User: The target is FAM136A, and the site is a helical surface where greasy side chains lie among amides and acids. A binder has to cover the nonpolar parts without leaving polar groups buried and unpaired. How does a nanobody manage that?

Target sequence: MDYAAGAEERMVSERVQQRLHQVNIAAKEHLSPIQDHVNFTLQQAYFKCAHECFDRRRSQDEISNCVENCSVPVVRSQQMVENEMAKFQEKLNRSLMVCQDKYETAKQQNKPGALNDLESCVDQSTQDGIKMLPHLCQRLKAAFSISN

Starting nanobody: QVQLVESGGALVQPGGSLRLSCAASGFTSSIKAMRWYRQAPGKEREWVAAILKLFGIKTYEDSVKGRFTISRDDARNTVYLQMNSLKPEDTAVYYCAAGKGPNYLNPHNESDADHWGQGTQVTVSS

Co-folded model of the target and the binder:
Amino acid sequence: MDYAAGAEERMVSERVQQRLHQVNIAAKEHLSPIQDHVNFTLQQAYFKCAHECFDRRRSQDEISNCVENCSVPVVRSQQMVENEMAKFQEKLNRSLMVCQDKYETAKQQNKPGALNDLESCVDQSTQDGIKMLPHLCQRLKAAFSISN
Amino acid sequence: QVQLVESGGALVQPGGSLRLSCAASGFTSSIKAMRWYRQAPGKEREWVAAILKLFGIKTYEDSVKGRFTISRDDARNTVYLQMNSLKPEDTAVYYCAAGKGPNYLNPHNESDADHWGQGTQVTVSS
């Protein structure tokens, strides 16, 4: 095990970690308008709805139930964002696990280029993931009835 | 079924060192990430460190970076946490957690932990 071999492995590992960080940045950028809609527009609508629940003709239990019902759109919307992100992460993580398993097999067999093949596999998986982010965001926008 | 057993917790003086161990047994082939958490009395459990199967990627909570090192011995199915320069605020029960879903994008995510150990007490006090 020489210095050049350790250096190459370290450099690939750093590039892989950088690629994973780039996926997180891309996801945050694509989701930003959707998260803003949930955090501001839907939350504002919730408080307006909840304000109207307070009526002297209602019992405290009726008011509490009314307020809870007002929160359903916000809670449902946040759950949808979380579920879509979880599906995205699970799919990408499975693809990366395949890359790792292929690398471990190639390394055990002393195949030349195993490290380059790993990096290519990760690059493909991450690029495929990033390409799906606009589609994920369009599904969320449609579900929330966001016009743009 | 995966079983996790932590060991190595002790009473140490500030500035001291400890090495925690987490031995995994059972269906360990499905484990793709191992994590350390800690919980001080009256506080919520917090993430400390994680080691992922992909390249052995290691991540740390900011307050322990440079002081703690996570490592893995695959032959023994054991994960270690080397804790140096210990401070009184490191006092907690330390838990090992394992999961089959390494979250490469968010490696400290507690919801990915399927199995938990019973914990080992670390006390840092003069």

Advisor: We can compare each variant with its parent, the best design up to that point. All the structures and effects on binding are computational predictions, not measurements. Residues are numbered sequentially along each chain, without an antibody scheme.

User: Classify the binder variant with Leu54 to Ser, Ile57 to Thr and Pro102 to Phe as affinity-enhancing, affinity-reducing or neutral.

Advisor: Affinity-reducing, by prediction. Two greasy CDR2 side chains become polar, and a CDR3 proline becomes aromatic. Neither the start nor this variant can be placed reliably on the target, so contacts offer no explanation. The start remains the parent.

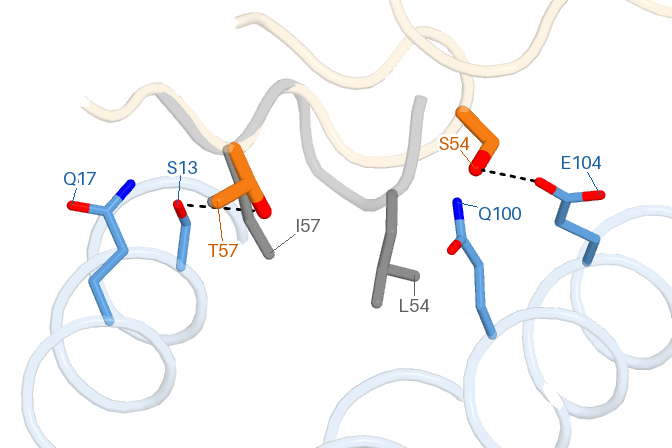
Leu54 to Ser and Ile57 to Thr, with the old binder laid onto the new pose, old side chains gray, new ones orange, and target Ser13, Gln17, Gln100 and Glu104 blue. Dashes in these pictures mark polar contacts in a single prediction; the text counts only contacts that most of the models share.

User: What happens to binding in the Phe55 to Ala variant?

Advisor: It is predicted to go up sharply. The binder now settles into a defined position, with Ala55 in CDR2 resting against target Val16 and making backbone hydrogen bonds to target Ser13 and Gln100. The phenyl ring is probably too bulky to let the loop come this close. Ala55 is carried forward.

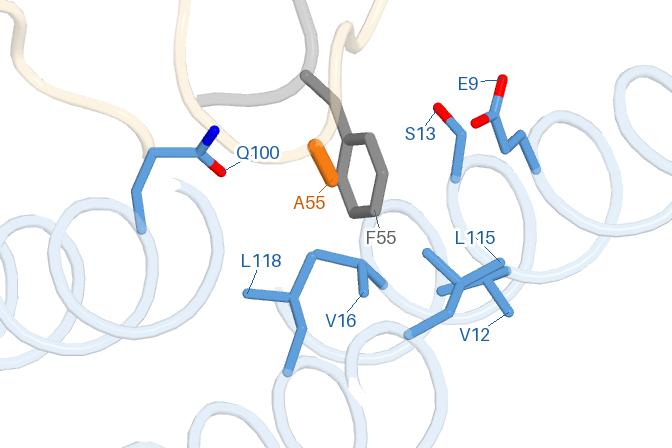
Phe55 to Ala, with target residues including Ser13, Val16, Gln100 and Leu118.

User: Does Ala55 to Val help or hurt?

Advisor: It hurts predicted binding. Valine keeps both backbone hydrogen bonds, but lies against target Glu9, Ser13 and Leu118 instead of Val16. Its branched side chain seems to fit poorly where a single methyl group sits comfortably. The parent keeps alanine.

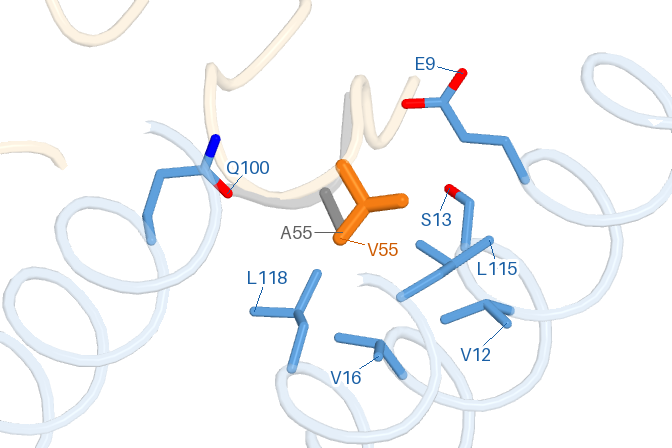
Ala55 to Val, among target Glu9, Ser13, Val16, Gln100 and Leu118.

User: True or false: Ala55 to Ser makes the nanobody a weaker binder.

Advisor: True, it is predicted to be much weaker. Alanine's contacts with target Ser13, Val16 and Gln100 give way to an uncertain placement. Serine is only a little larger, so size alone is an unlikely cause. Its hydroxyl may be costly to strip of water beside the target's valine.

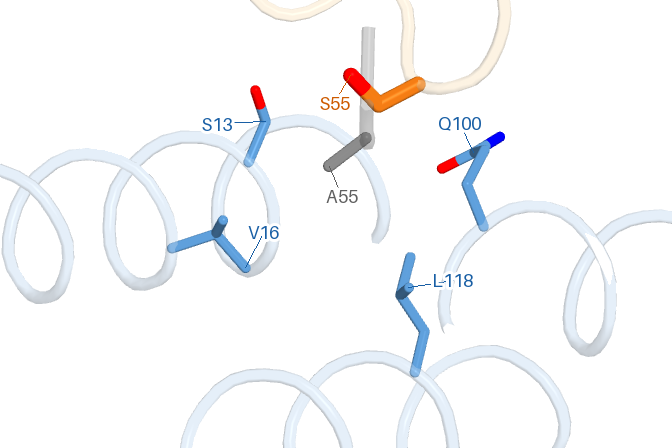
Ala55 to Ser, laid onto the parent's pose beside target Ser13, Val16, Gln100 and Leu118.

User: After Gly56 to Asn, does the binder hold the target more or less avidly?

Advisor: Apparently neither; modelled binding looks unchanged. Gly56 in CDR2 only grazes target Ser13, whereas asparagine makes a backbone hydrogen bond to it. The added bond brings no clear advantage, and the parent keeps glycine.

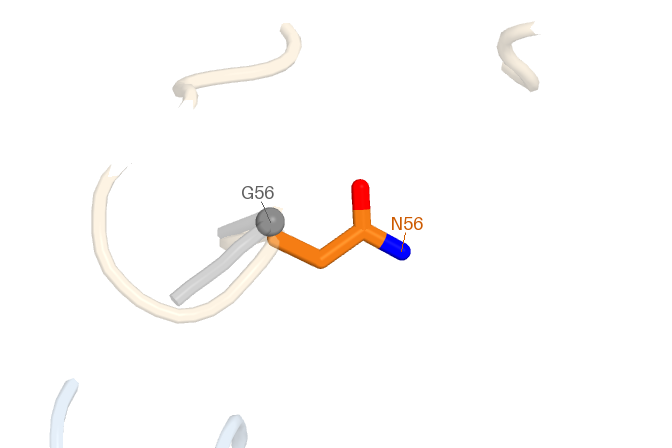
Gly56 to Asn, with no target residue close enough to be drawn.

User: Characterise the binding outcome of Pro102 to Met.

Advisor: Essentially unchanged binding is predicted. Pro102 in CDR3 has a backbone hydrogen bond with target Asn93, while methionine leans on target Met97 instead. Binder Lys32 also gains contact with that target methionine, but binder Asn103 loses its hydrogen bond to target Asn93. The gains and losses may cancel, and proline stays.

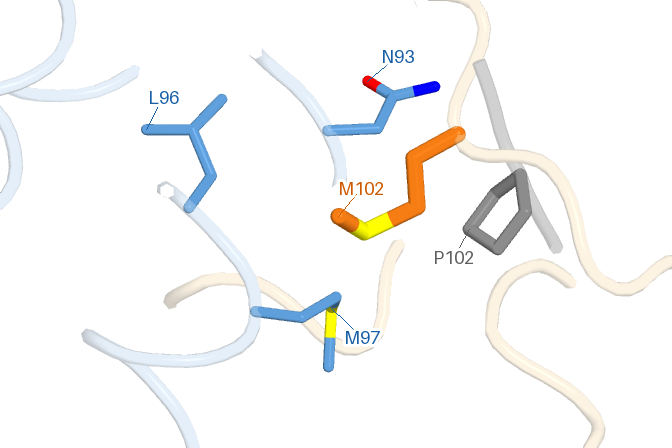
Pro102 to Met, beside target Asn93, Leu96 and Met97.

User: Is Lys58 to His affinity-enhancing, affinity-reducing or neutral?

Advisor: Affinity-reducing, as computed. Either residue at this CDR2 position only brushes target Gln17, so local contacts do not explain the drop. Farther off, binder Asn103 loses its hydrogen bond to target Asn93, which may contribute. The substitution is not kept.

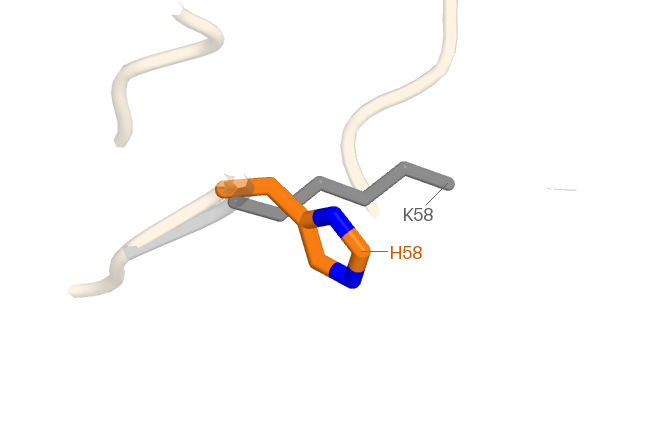
Lys58 to His, with no target residue near enough to appear.

User: What happens to binding with Leu54 to Phe, Asn103 to Ser and Tyr104 to Phe together?

Advisor: It is expected to fall steeply. In the parent, Leu54 nestles against target Val16 and Leu96, and binder Asn103 hydrogen-bonds to target Gln89 and Asn93. Binder Tyr104 lies on target Asn93 and Leu96, with a backbone hydrogen bond to the former. The variant has no dependable placement and is set aside. Crowding in CDR2 or altered polar contacts in CDR3 could be responsible, but the effects cannot be separated.

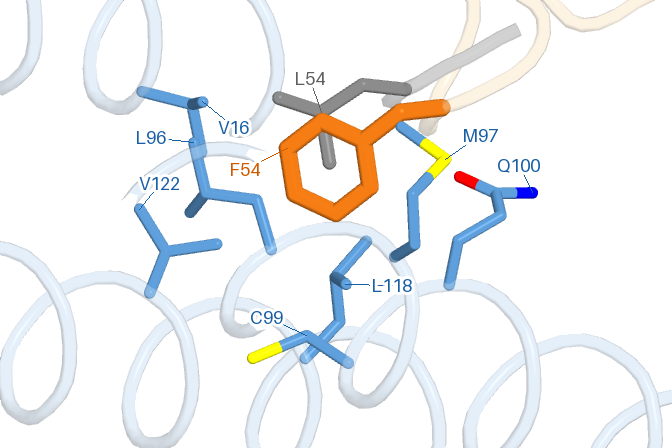
Leu54 to Phe, with target residues including Val16, Leu96, Met97 and Gln100.

User: Does combining Lys53 to Arg, Ile57 to Val and Tyr104 to Ala help or hurt?

Advisor: It helps, according to the prediction. Arg53 in CDR2 keeps lysine's backbone hydrogen bond to target Gln100 and salt bridge to target Glu104, and adds packing against that glutamine and a salt bridge to target Asp101. Its broad guanidinium group plausibly suits two acids a helical turn apart. Val57 touches target Val16 and Gln17 as isoleucine does, while Ala104 trades tyrosine's contacts for target Leu20.

Elsewhere, binder Lys32 reaches target Met97, and binder Gly56 gains a backbone hydrogen bond to target Ser13. Binder Asn103 loses its bond to target Asn93, and binder Leu105 leaves target Leu20 and Leu92. No single substitution can take the credit, and all three enter the new parent.

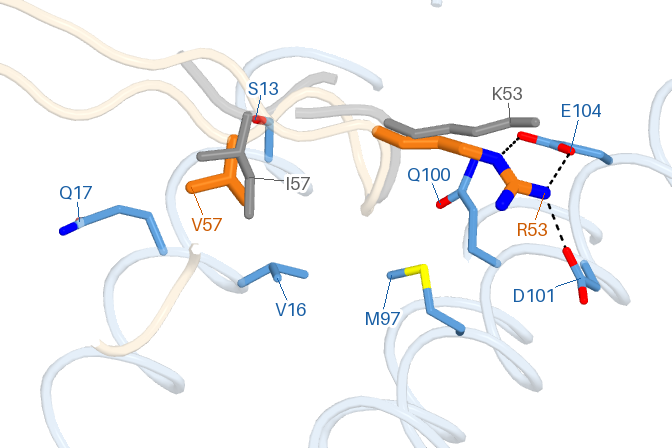
Lys53 to Arg and Ile57 to Val, with target Val16, Gln17, Gln100, Asp101 and Glu104.

User: True or false: Ala55 to Gly, Gly56 to Asn and Gly101 to Lys together weaken binding.

Advisor: True, predicted binding becomes far weaker. Binder positions 55 and 56 keep their backbone hydrogen bonds, and position 101 in CDR3 has no steady target contact before or after. Binder Leu105 even regains target Leu92. What disappears is the alanine methyl against target Val16. That loss, or changed loop flexibility from adding and removing glycines, may matter, though neither is isolated. The parent stands.

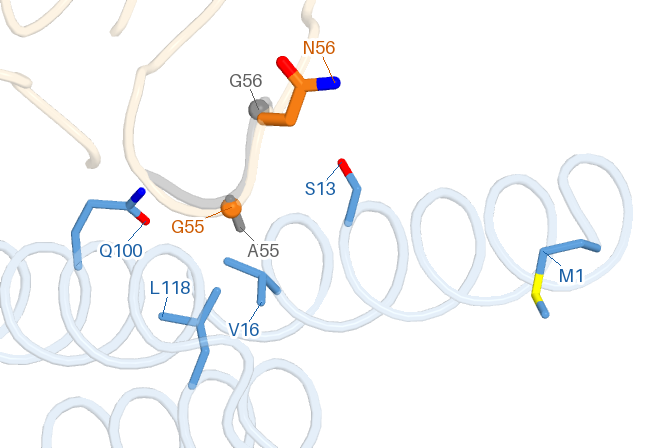
Ala55 to Gly and Gly56 to Asn, near target Ser13, Val16, Gln100 and Leu118.

User: After Leu54 to His, does the nanobody bind more or less avidly?

Advisor: Far less avidly, the modelling suggests. The parent's Leu54 sits among target Val16, Leu20, Leu96 and Met97, whereas the histidine variant finds no convincing binding position. A flat, polar imidazole is probably a poor match for this hydrophobic patch. Leucine stays.

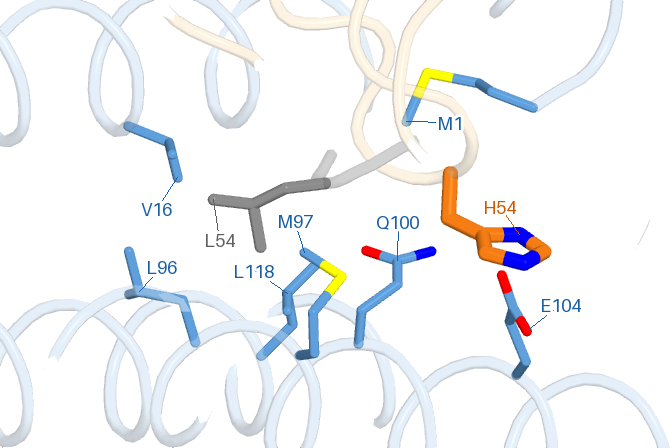
Leu54 to His, laid onto the parent's pose near target Val16, Leu96, Met97 and Gln100.

User: Characterise the outcome of Ala55 to Trp, Val57 to Gln and Pro102 to His.

Advisor: Severely impaired binding is predicted. In the parent, these positions pack against target Val16, Gln17 and Asn93 between them, but the variant cannot be placed with confidence. Tryptophan would fit the pattern of bulk being unwelcome at binder position 55, although the other substitutions may share the blame. None is kept.

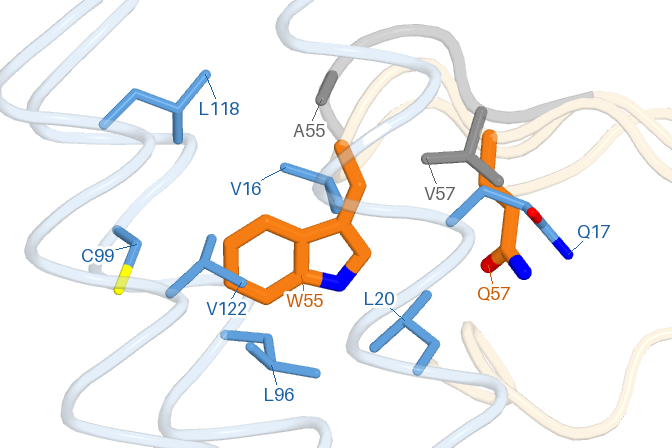
Ala55 to Trp and Val57 to Gln, laid onto the parent's pose by target Val16, Gln17, Leu20 and Leu96.

User: Classify Ala55 to Ser in the current parent: enhancing, reducing or neutral?

Advisor: Strongly affinity-reducing, by prediction. Alanine holds its contacts with target Ser13, Val16 and Gln100, and serine again leaves the complex ill defined. The same result in two backgrounds supports the inference that this position needs to be nonpolar as well as small.

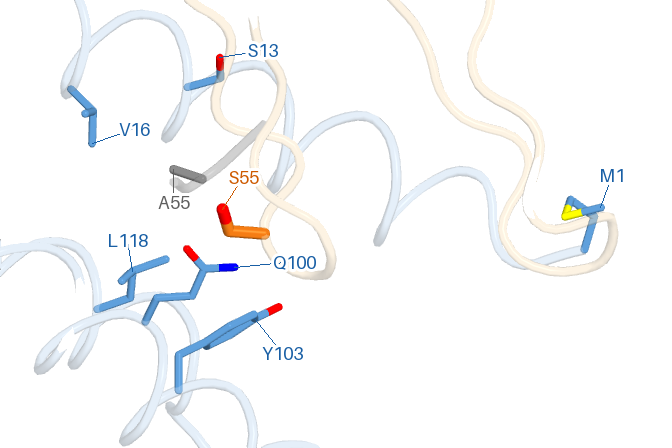
Ala55 to Ser, with target Ser13, Val16, Gln100, Tyr103 and Leu118.

User: What happens to binding with Asn103 to Ser alone?

Advisor: It is predicted to stay put. Both residues make only glancing contact with target Asn93, and binder Leu105 picks up target Leu20 without evident benefit. The parent keeps asparagine. This does not clear serine in the earlier triple variant, whose parent had hydrogen bonds to lose at this position.

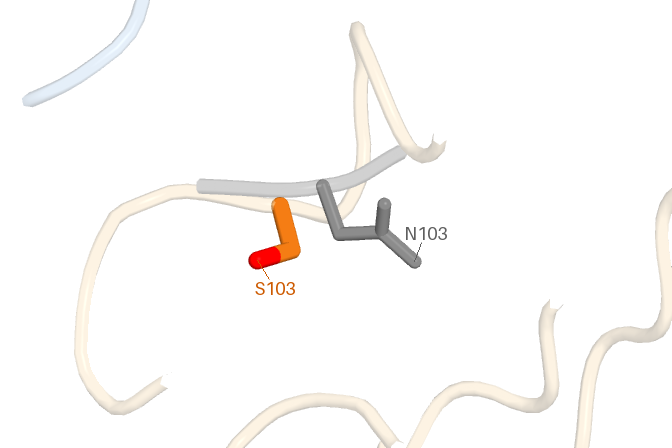
Asn103 to Ser, with no target residue within drawing range.

User: Do Leu52 to Phe, Arg53 to Gly and Leu54 to Ile help or hurt?

Advisor: They hurt computed binding badly. In the parent, Leu52 hardly reaches target Leu20, but Arg53 pairs with target Asp101 and Glu104, and binder Leu54 covers the hydrophobic patch. The variant has no reliable arrangement on the target and is dropped. Glycine cannot form those salt bridges, and isoleucine branches closer to the backbone than leucine, but any of the three changes could contribute.

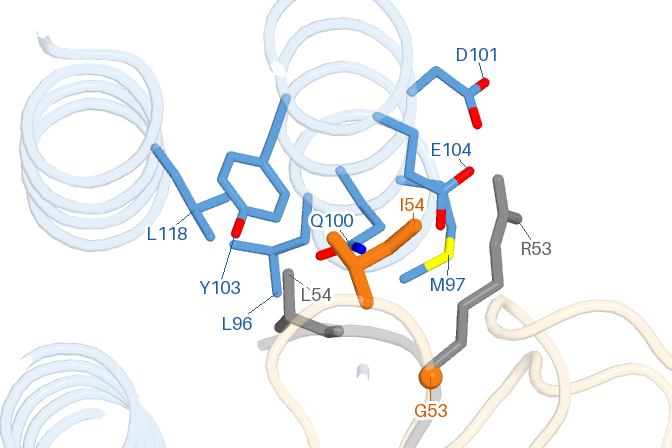
Leu54 to Ile and Arg53 to Gly, laid onto the parent's pose beside target Leu96, Met97, Gln100, Asp101 and Glu104.

User: True or false: Gly56 to Asn makes the current parent a weaker binder.

Advisor: False, it is predicted to become stronger. Both residues make a backbone hydrogen bond to target Ser13, so the contact changes lie elsewhere. Binder Thr59 now meets target Gln17, and binder Pro102 settles against target Leu20 and Leu96, while binder Leu105 stops packing against target Asn24. Asparagine may subtly reseat the loops. Since the same substitution is neutral in an earlier parent and part of a much poorer triple variant, its benefit appears to depend on the surrounding sequence. Asn56 is kept.

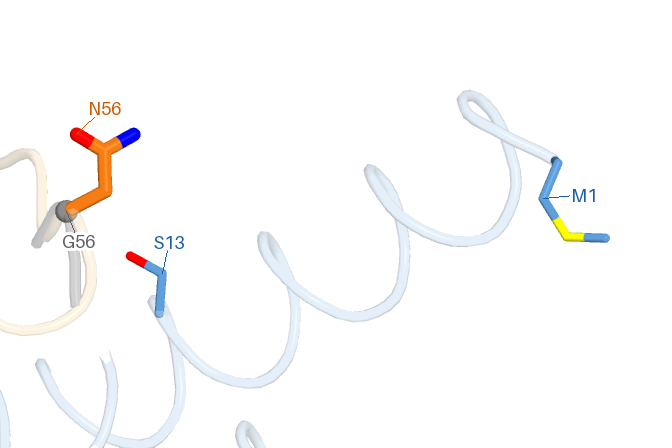
Gly56 to Asn, beside target Met1 and Ser13.

User: Which design is best overall?

Advisor: The one carrying Lys53 to Arg, Phe55 to Ala, Gly56 to Asn, Ile57 to Val and Tyr104 to Ala. It is predicted to bind far better than the start, with a confidently modelled interface.

Its sequence: QVQLVESGGALVQPGGSLRLSCAASGFTSSIKAMRWYRQAPGKEREWVAAILRLANVKTYEDSVKGRFTISRDDARNTVYLQMNSLKPEDTAVYYCAAGKGPNALNPHNESDADHWGQGTQVTVSS

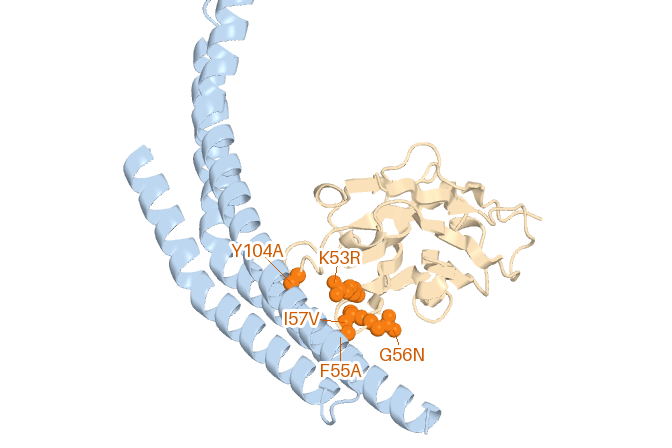
The whole final complex, with the target pale blue, the binder pale orange and the side chains that differ from the start as orange spheres.

User: So what does this target want from a binder?

Advisor: The predictions favor a close-fitting CDR2. The clearest preferences are alanine at binder position 55, small and nonpolar against target Val16, and leucine at 54, covering target Val16, Leu20 and Leu96. Asparagine at 56 helps in the final background. Arginine at 53, facing target Asp101 and Glu104, and valine at 57, against target Val16 and Gln17, are favored as a set with alanine at 104.

CDR3 supplies most of the remaining modelled interface, though its preferences are less well tested. Binder Pro102 and Ala104 offer compact nonpolar surfaces around target Leu20, and binder Leu105 lies against target Met85, Phe88 and Gln89. Binder Asn103 hydrogen-bonds to target Asn93, as binder Asn106 and Asp112 do to target Gln89.

On the binder, the predictions argue against bulk, branching or a hydroxyl at 55, and against histidine at 54 or 58. Other replacements for Leu54, and glycine at 53 or 55, also deserve caution, although they appear only alongside other substitutions.